A Nanobody on an HPt Domain: A Study in Matching Charges

The target is an HPt domain-containing protein from Maridesulfovibrio, possibly one domain of a longer chain. HPt domains pass phosphoryl groups along bacterial signalling pathways. The binder is a nanobody of 125 residues, and both chains are numbered sequentially.

Target sequence: MLGESTYIVKIDPDLIDLAPVLMESLNQELDKMMLHIDDANFEKIEELAHSSRGAALTFGFDAYARKLRQLKKTSLDKDVLETIIIFKELRLLLDNVEFI

Starting nanobody: DVQLVESGGGLVQPGGSLRLSCAASGRRFYLMDMGWFRQAPGKEREFVVAIDDDGSTKDAVSLEGRFTISRDNAKNTVYLQINSLRPEDTAVYYCASYLPDTDDISVDESSYNYWGQGTLVTVSS

Modelled complex:
Amino acid sequence: MLGESTYIVKIDPDLIDLAPVLMESLNQELDKMMLHIDDANFEKIEELAHSSRGAALTFGFDAYARKLRQLKKTSLDKDVLETIIIFKELRLLLDNVEFI
Amino acid sequence: DVQLVESGGGLVQPGGSLRLSCAASGRRFYLMDMGWFRQAPGKEREFVVAIDDDGSTKDAVSLEGRFTISRDNAKNTVYLQINSLRPEDTAVYYCASYLPDTDDISVDESSYNYWGQGTLVTVSS
Repeated sequence: MLGESTYIVKIDPDLIDLAPVLMESLNQELDKMMLHIDDANFEKIEELAHSSRGAALTFGFDAYARKLRQLKKTSLDKDVLETIIIFKELRLLLDNVEFI
Repeated sequence: DVQLVESGGGLVQPGGSLRLSCAASGRRFYLMDMGWFRQAPGKEREFVVAIDDDGSTKDAVSLEGRFTISRDNAKNTVYLQINSLRPEDTAVYYCASYLPDTDDISVDESSYNYWGQGTLVTVSS
């Protein structure tokens, strides 16, 4: 049962010391995006998703970055229910990261 | 859940063309990668062509570009255009889909979570 929801991230050894800062930044940006659903501010959600995706790709968070691509699409479509589902999926990924 | 229903199969002459449709149900169609697979009698199912949510495509090299996929998100429908039909194209054609977790389009049927029942294409000899 251990690892069934584990998100394995292969991180460049030169970047491992930055992983805690990255994790804090991704979590904070996700929190901001989630707050904007309350105002239906999809434009801001899309903007933050785009920015977070750049950081995620740089550190090898490829699955997280793919989810952010999907979030951008649900935001542009103003699809509230799918946007909320993707927020939960993004959180699940971040909560289960294991660096290798 | 996603349900997929293929249509448009039938009997065609060699050298002809055929357009298959795949109607998708569910809210998530616009997020999904969609693909076509086929299974000829007595053979294993094989990848034909796929399309991602942004319209990028990947096709099986052995099919020489005779198979073109397209999608219409407003109609929740995926199409397969088959040109220059040959007797060896006789097969059951399946529409399939999955929600991707990378930017690469998968050619592996094990990646596809949802499958239609198939539509038969018969090319007369």

The nanobody sits across the target's helices, and its contacts sort largely by charge. In CDR1, Arg27 forms salt bridges with the target's Asp79 and Glu82, and Arg28 pairs with the same Glu82. Tyr30 rests against the target's Lys73, Thr74 and Asp77 and hydrogen-bonds to Asp79, while Leu31 lies against Gln70, Lys73 and Thr74. Asp33 in CDR1, Asp52, Asp53 and Asp54 in CDR2, and Asp103 in CDR3 face a basic patch on the target made of Arg53, Arg66, Arg69 and Lys73. Pro100 in CDR3 lies on the target's Arg66, and its backbone hydrogen-bonds to Gln70.

All structures here are computed, and whether each change helps or hurts binding is likewise a computer prediction, not a laboratory result. Each mutant is built on the running best, which at first is the starting design.

The first mutant carries Arg28→Gln, in CDR1. The arginine lies against the target's Glu82 and forms a salt bridge with it. The swap is predicted to diminish affinity, and by a large margin, so the starting design stays the running best. The model does not place the glutamine reliably, so its new contacts are unknown. Glutamine is polar but uncharged, and losing the positive charge opposite Glu82 probably contributes.

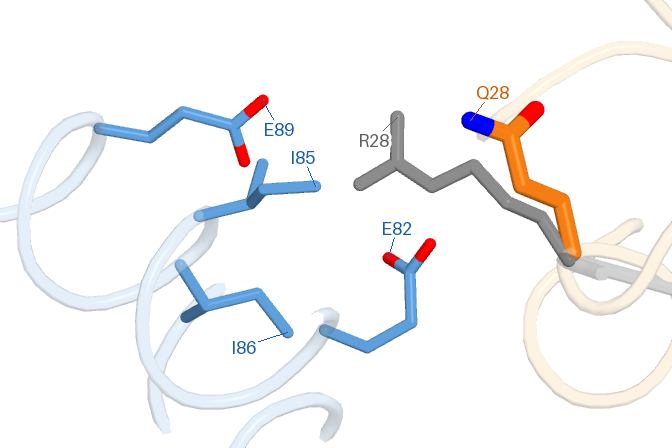
Arg28→Gln laid onto the earlier design's pose, with the old side chain gray, the new one orange, and the target's Glu82, Ile85, Ile86 and Glu89 blue. Dashes in these pictures mark polar contacts in a single prediction; the description keeps to bonds found in a majority of the models.

Let's talk about Arg27→Ala + Tyr30→Gln. Both positions are in CDR1: Arg27 bridges to the target's Asp79 and Glu82, and Tyr30 covers Lys73, Thr74 and Asp77 while hydrogen-bonding to Asp79. Together the swaps are predicted to hurt binding badly, and neither is kept. Where the new side chains settle is unclear. Alanine cannot form a salt bridge and glutamine has no aromatic ring, so either loss could matter; the pair does not show which does.

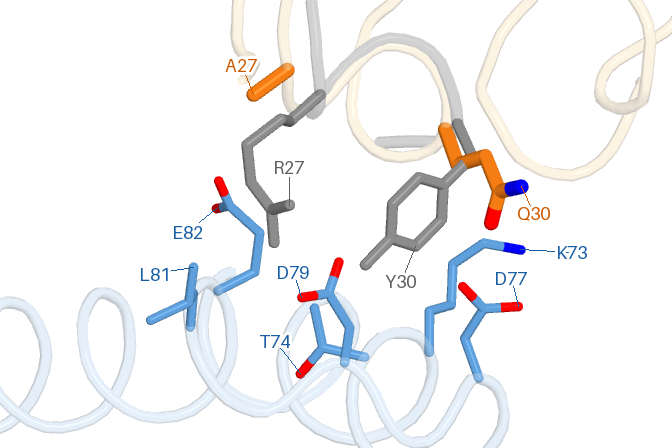
Arg27→Ala + Tyr30→Gln laid onto the earlier design's pose, with the target's Lys73, Thr74, Asp77, Asp79, Leu81 and Glu82.

The next mutant returns to the arginine that pairs with the target's Glu82, this time as Arg28→Lys, which keeps the positive charge. In this variant the predicted bond with the target is weaker than in the running best, and the swap is dropped. The lysine's position is not modelled with confidence. Since the charge is retained, charge alone seems not to be enough here; lysine's differently shaped end group may serve less well.

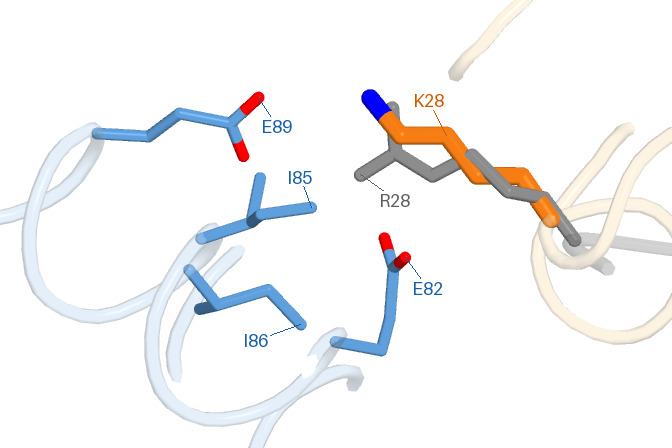
Arg28→Lys beside the target's Glu82, Ile85, Ile86 and Glu89.

Consider Arg28→Asn + Asp53→Asn. Arg28 pairs with the target's Glu82, while Asp53 in CDR2 forms salt bridges with the target's Arg66 and Arg69 and lies against Lys73. Relative to the running best, predicted affinity is much lowered, and the design reverts. Neither asparagine has a trustworthy placement. The double swap removes a charge from each side of the interface, a likely reason for the loss, though the shares cannot be separated.

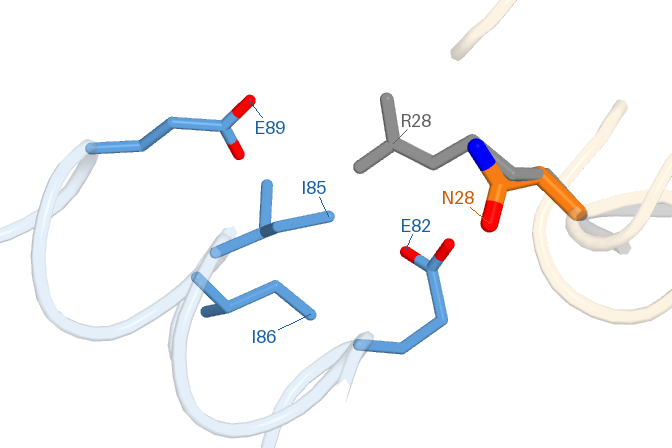
The Arg28→Asn part of Arg28→Asn + Asp53→Asn, laid onto the earlier design's pose, with the target's Glu82, Ile85, Ile86 and Glu89.

Leu31→Phe + Asp54→Glu joins a CDR1 swap to a CDR2 swap. Leu31 lies against the target's Gln70, Lys73 and Thr74, and Asp54 bridges to Arg69 and Lys73. The variant's predicted affinity for the target decreases, so both original residues stay. The model leaves the new contacts unresolved. Glutamate keeps the negative charge and phenylalanine is bulkier than leucine, so crowding at position 31 is possible, but this pair alone cannot settle it.

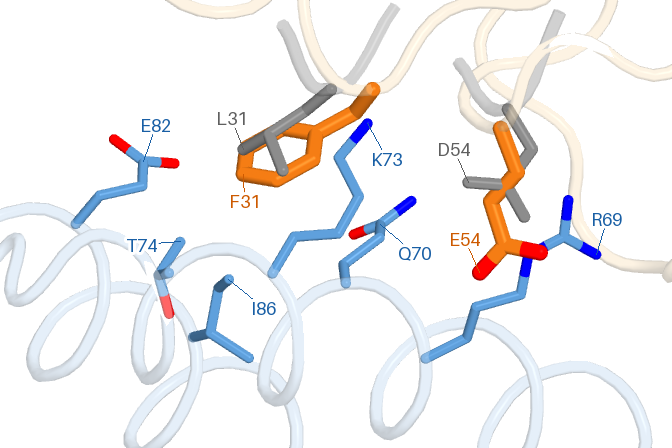
Leu31→Phe + Asp54→Glu near the target's Arg69, Gln70, Lys73, Thr74, Glu82 and Ile86.

Pro100→Asp changes a CDR3 residue that rests on the target's Arg66 and whose backbone hydrogen-bonds to Gln70. Compared with the running best, this variant shows a predicted loss in affinity, and the proline remains. An acid near Arg66 might look promising, yet no dependable position emerges for it. Perhaps the new charge does not make up for the proline's contact.

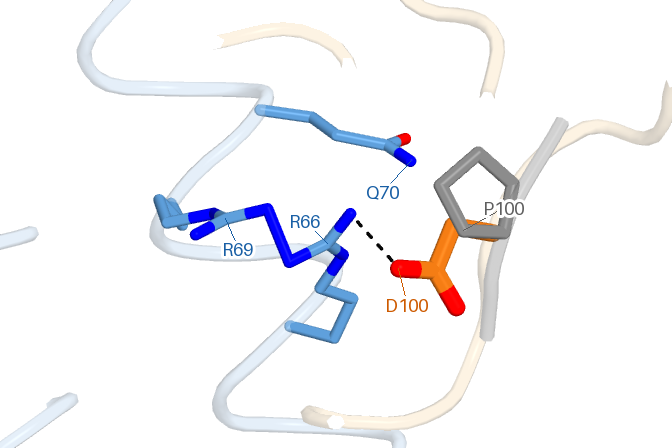
Pro100→Asp near the target's Arg66, Arg69 and Gln70.

Thr102→Ala trims a CDR3 side chain that makes only slight contact with the target's Arg66. The swap is predicted to enhance affinity, and the mutant becomes the running best. The backbone of Ala102 now hydrogen-bonds to Arg66, and that of Leu31 to Gln70. In exchange, Pro100 loses its backbone bond to Gln70 and Asp103 its salt bridge with Arg66. With gains and losses so mixed, the contacts do not clearly explain the improvement.

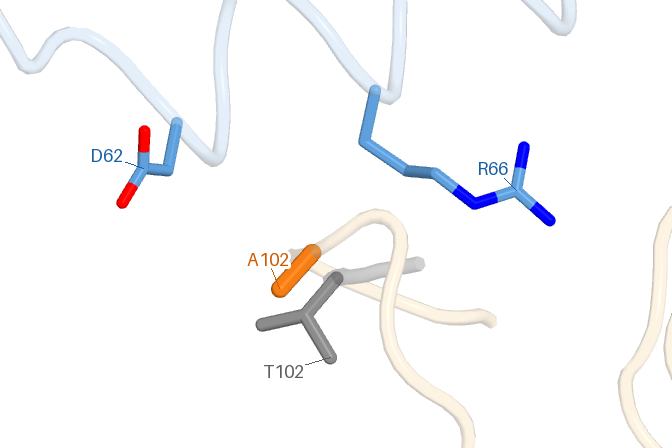
Thr102→Ala beside the target's Asp62 and Arg66.

Let's talk about Tyr30→Phe + Asp101→Pro, built on the Ala102 design. Tyr30 touches the target's Lys73 and Thr74 and hydrogen-bonds to Asp79; Asp101, in CDR3, lightly meets Asp62, Ala63 and Arg66. The pair is predicted to hurt binding and is not carried forward. Phe30 keeps only Thr74, and Pro101 moves against Leu93. Arg27 gains a salt bridge with Glu82, and Asp53 gains contacts with Gln70 and Lys73, but Asp103 loses its salt bridges with Arg53 and Arg69. Phenylalanine lacks the hydroxyl that tyrosine offers Asp79, which may be part of the cost.

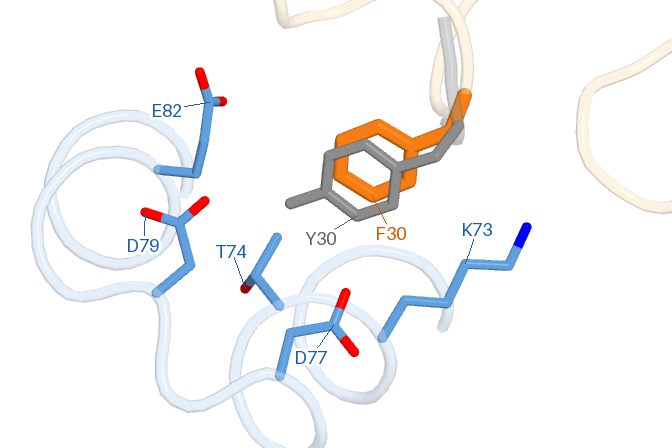
The Tyr30→Phe part of Tyr30→Phe + Asp101→Pro, with the target's Lys73, Thr74, Asp77, Asp79 and Glu82.

Leu31→Arg puts a long, charged side chain where leucine lies against the target's Gln70, Thr74 and Glu82, with its backbone bonded to Gln70. In this variant the predicted bond with the target is far weaker than in the running best, and leucine is retained. The arginine cannot be placed with assurance. Glu82 is near, but so is the basic Lys73, and a charged group probably suits this spot less well than a greasy one.

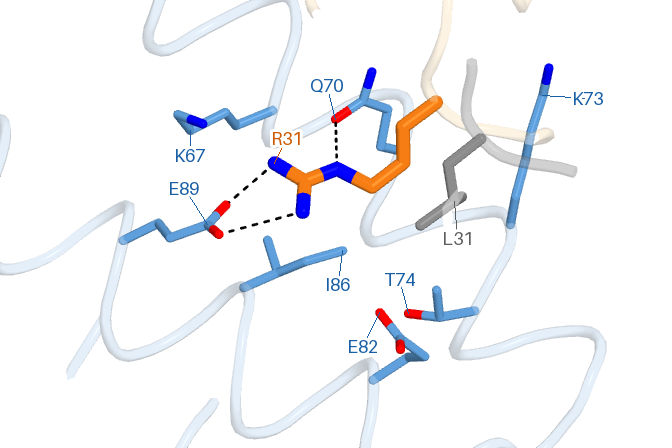
Leu31→Arg among the target's Lys67, Gln70, Lys73, Thr74, Glu82, Ile86 and Glu89.

Consider Tyr30→Arg + Leu99→Asn. Tyr30 still touches Lys73 and Thr74 and bonds to Asp79 on the target, while Leu99 in CDR3 only grazes Gln70. Relative to the running best, predicted affinity is raised, and both swaps are carried forward. Arg30 forms salt bridges with the target's Asp77 and Asp79, whereas Asn99 makes no lasting contact. Arg27 also gains a salt bridge with Glu82, Asp54 settles against Arg69, and the backbone of Asp103 bonds to Arg66. A positive charge facing two acids is a plausible source of the gain, but the swaps were made together and the credit stays shared.

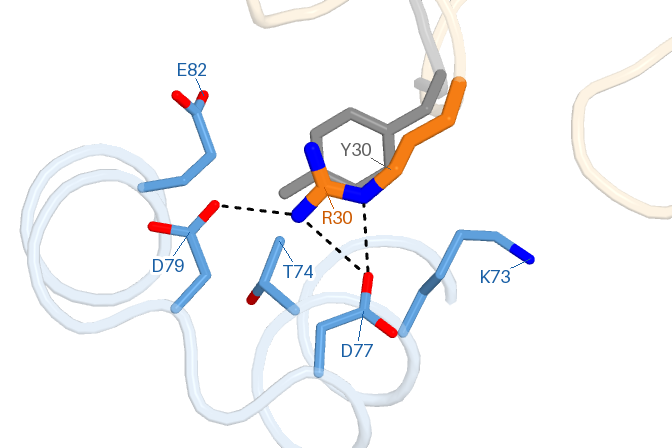
The Tyr30→Arg part of Tyr30→Arg + Leu99→Asn, with the target's Lys73, Thr74, Asp77, Asp79 and Glu82.

Arg28→Ser revisits position 28 in this new background, where the arginine bridges to both Glu82 and Glu89 of the target, despite lying near the like-charged Lys67. The variant's predicted affinity for the target decreases, and the arginine stays. Ser28 manages a hydrogen bond to Glu82, and Asn99 picks up one to Lys67. Serine is small and neutral, so the likely cost is the loss of both salt bridges.

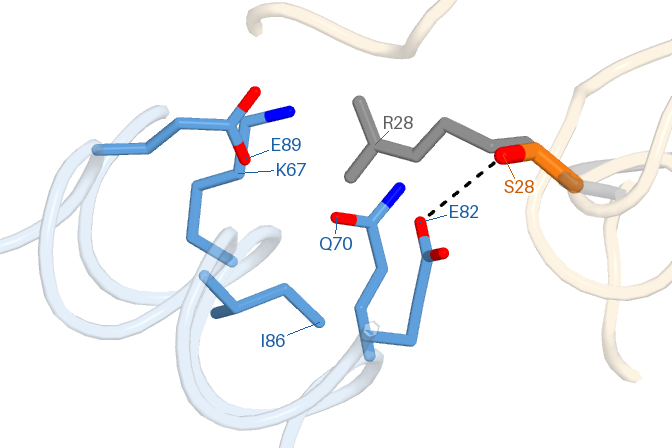
Arg28→Ser near the target's Lys67, Gln70, Glu82, Ile86 and Glu89.

Arg28→His replaces the same arginine, with its salt bridges to the target's Glu82 and Glu89, by a smaller aromatic side chain. Set against the running best, it brings a large predicted loss in affinity and is set aside. The histidine's pose is too uncertain to interpret. Histidine is usually mostly uncharged at neutral pH, so it is probably a weaker partner for two glutamates.

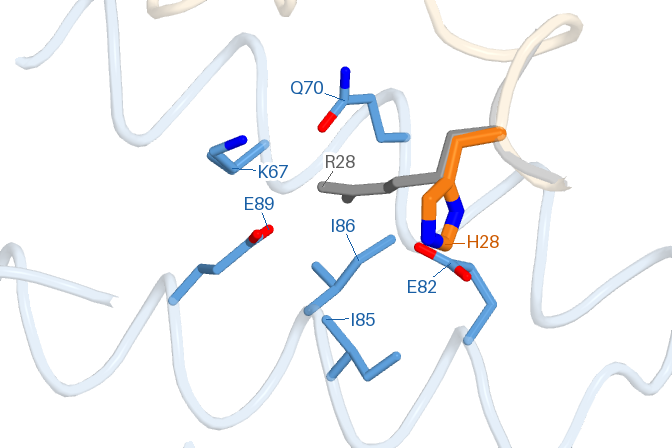
Arg28→His laid onto the earlier design's pose, with the target's Lys67, Gln70, Glu82, Ile85, Ile86 and Glu89.

Pro100→Phe puts a large aromatic ring where the proline rests on the target's Arg66. The swap is predicted to diminish affinity, and the proline is kept. Phe100 makes only glancing contact with Ala63, Arg66, Lys67 and Gln70, and Asp103 loses its backbone hydrogen bond to Arg66. The bulkier ring may fit poorly here.

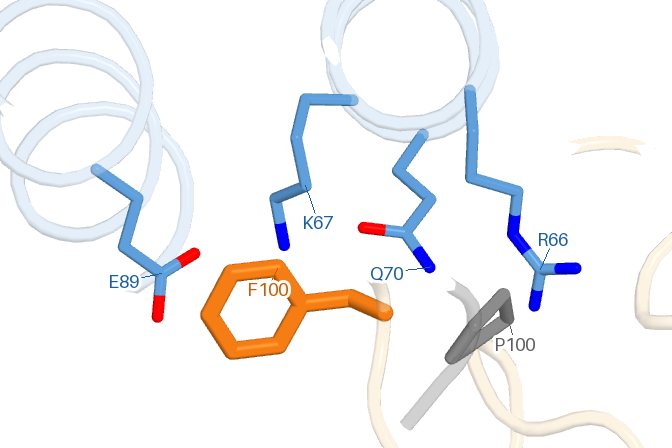
Pro100→Phe near the target's Arg66, Lys67, Gln70 and Glu89.

Let's talk about Leu31→Gln. The leucine lies against the target's Gln70, Lys73 and Thr74, and its backbone bonds to Gln70. The swap is predicted to hurt binding severely, so the running best is unchanged. No firm position is available for the new side chain. Glutamine is similar in size to leucine but polar, which suggests that the greasy character of leucine matters here.

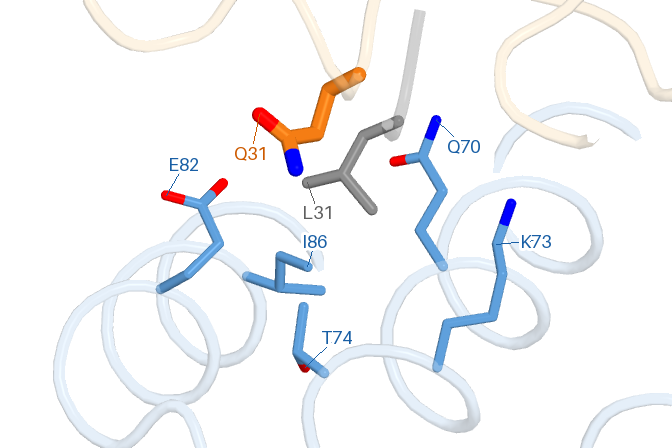
Leu31→Gln near the target's Gln70, Lys73, Thr74, Glu82 and Ile86.

Asp54→Glu, seen earlier beside Leu31→Phe, now stands alone. The aspartate lies against the target's Arg69 and bridges to both Arg69 and Lys73. In this variant the predicted bond with the target is stronger than in the running best, and the glutamate is carried forward. Glu54 keeps Arg69 but gives up Lys73, while the backbone of Asp101 gains a hydrogen bond with that of Ala63. The charge is preserved, but the contacts leave the gain largely unexplained.

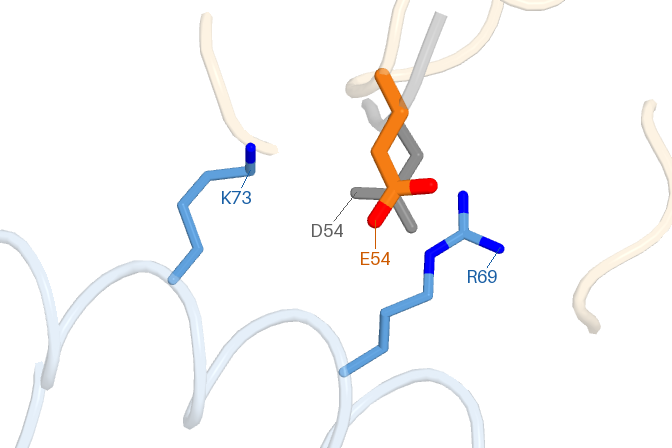
Asp54→Glu beside the target's Arg69 and Lys73.

Consider Arg27→Asp, a reversal of charge at the residue that bridges to the target's Asp79 and Glu82. Relative to the running best, predicted affinity is greatly lowered, and the arginine remains. The aspartate has no well-defined placement, but a negative side chain facing two acids would be expected to repel them.

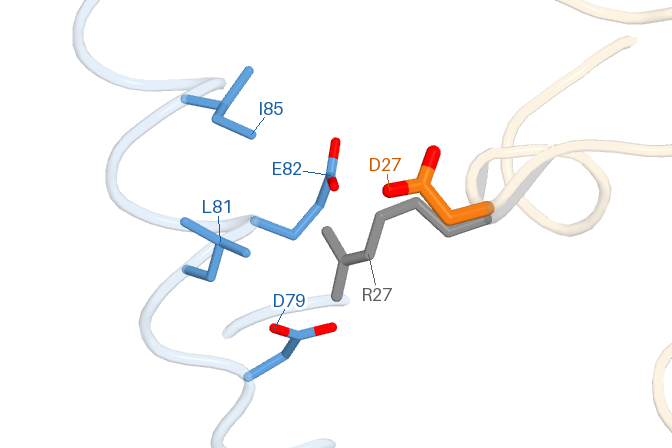
Arg27→Asp laid onto the earlier design's pose, with the target's Asp79, Leu81, Glu82 and Ile85.

The overall best is therefore the Asp54→Glu mutant, which differs from the starting design by Tyr30→Arg, Asp54→Glu, Leu99→Asn and Thr102→Ala. Its predicted improvement over the start is large, and its modelled interface is confident.

Final nanobody: DVQLVESGGGLVQPGGSLRLSCAASGRRFRLMDMGWFRQAPGKEREFVVAIDDEGSTKDAVSLEGRFTISRDNAKNTVYLQINSLRPEDTAVYYCASYNPDADDISVDESSYNYWGQGTLVTVSS

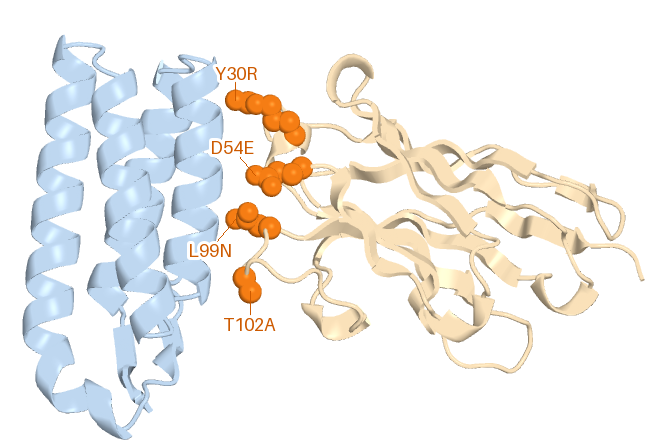
The whole final complex, with the target pale blue, the binder pale orange, and the side chains that differ from the start shown as orange spheres.

What this target wants, as far as the predictions show, is a binder whose charges mirror its own. They favor arginine at positions 27 and 28, facing the target's Asp79, Glu82 and Glu89. At 28, glutamine, lysine, serine and histidine all lose ground, so even a retained positive charge is not sufficient. Arginine at 30 also looks favorable opposite Asp77 and Asp79, though it arrived together with Leu99→Asn.

Position 31 calls for leucine against Gln70, Lys73 and Thr74: arginine and glutamine cost heavily, and phenylalanine fell short in a pair whose other member, Asp54→Glu, later helped on its own in a different background. Acids at 33, 52, 53, 54 and 103 suit the basic patch of Arg53, Arg66, Arg69 and Lys73. Of these, 33, 52 and 103 were never varied, and 53 was changed only alongside 28. At 54, glutamate is preferred to aspartate in the later background.

In CDR3, the predictions favor keeping proline at 100 over aspartate or phenylalanine, and alanine over threonine at 102. The swaps to avoid are those that neutralize or reverse the arginines at 27 and 28, and those that put a polar or charged side chain at 31.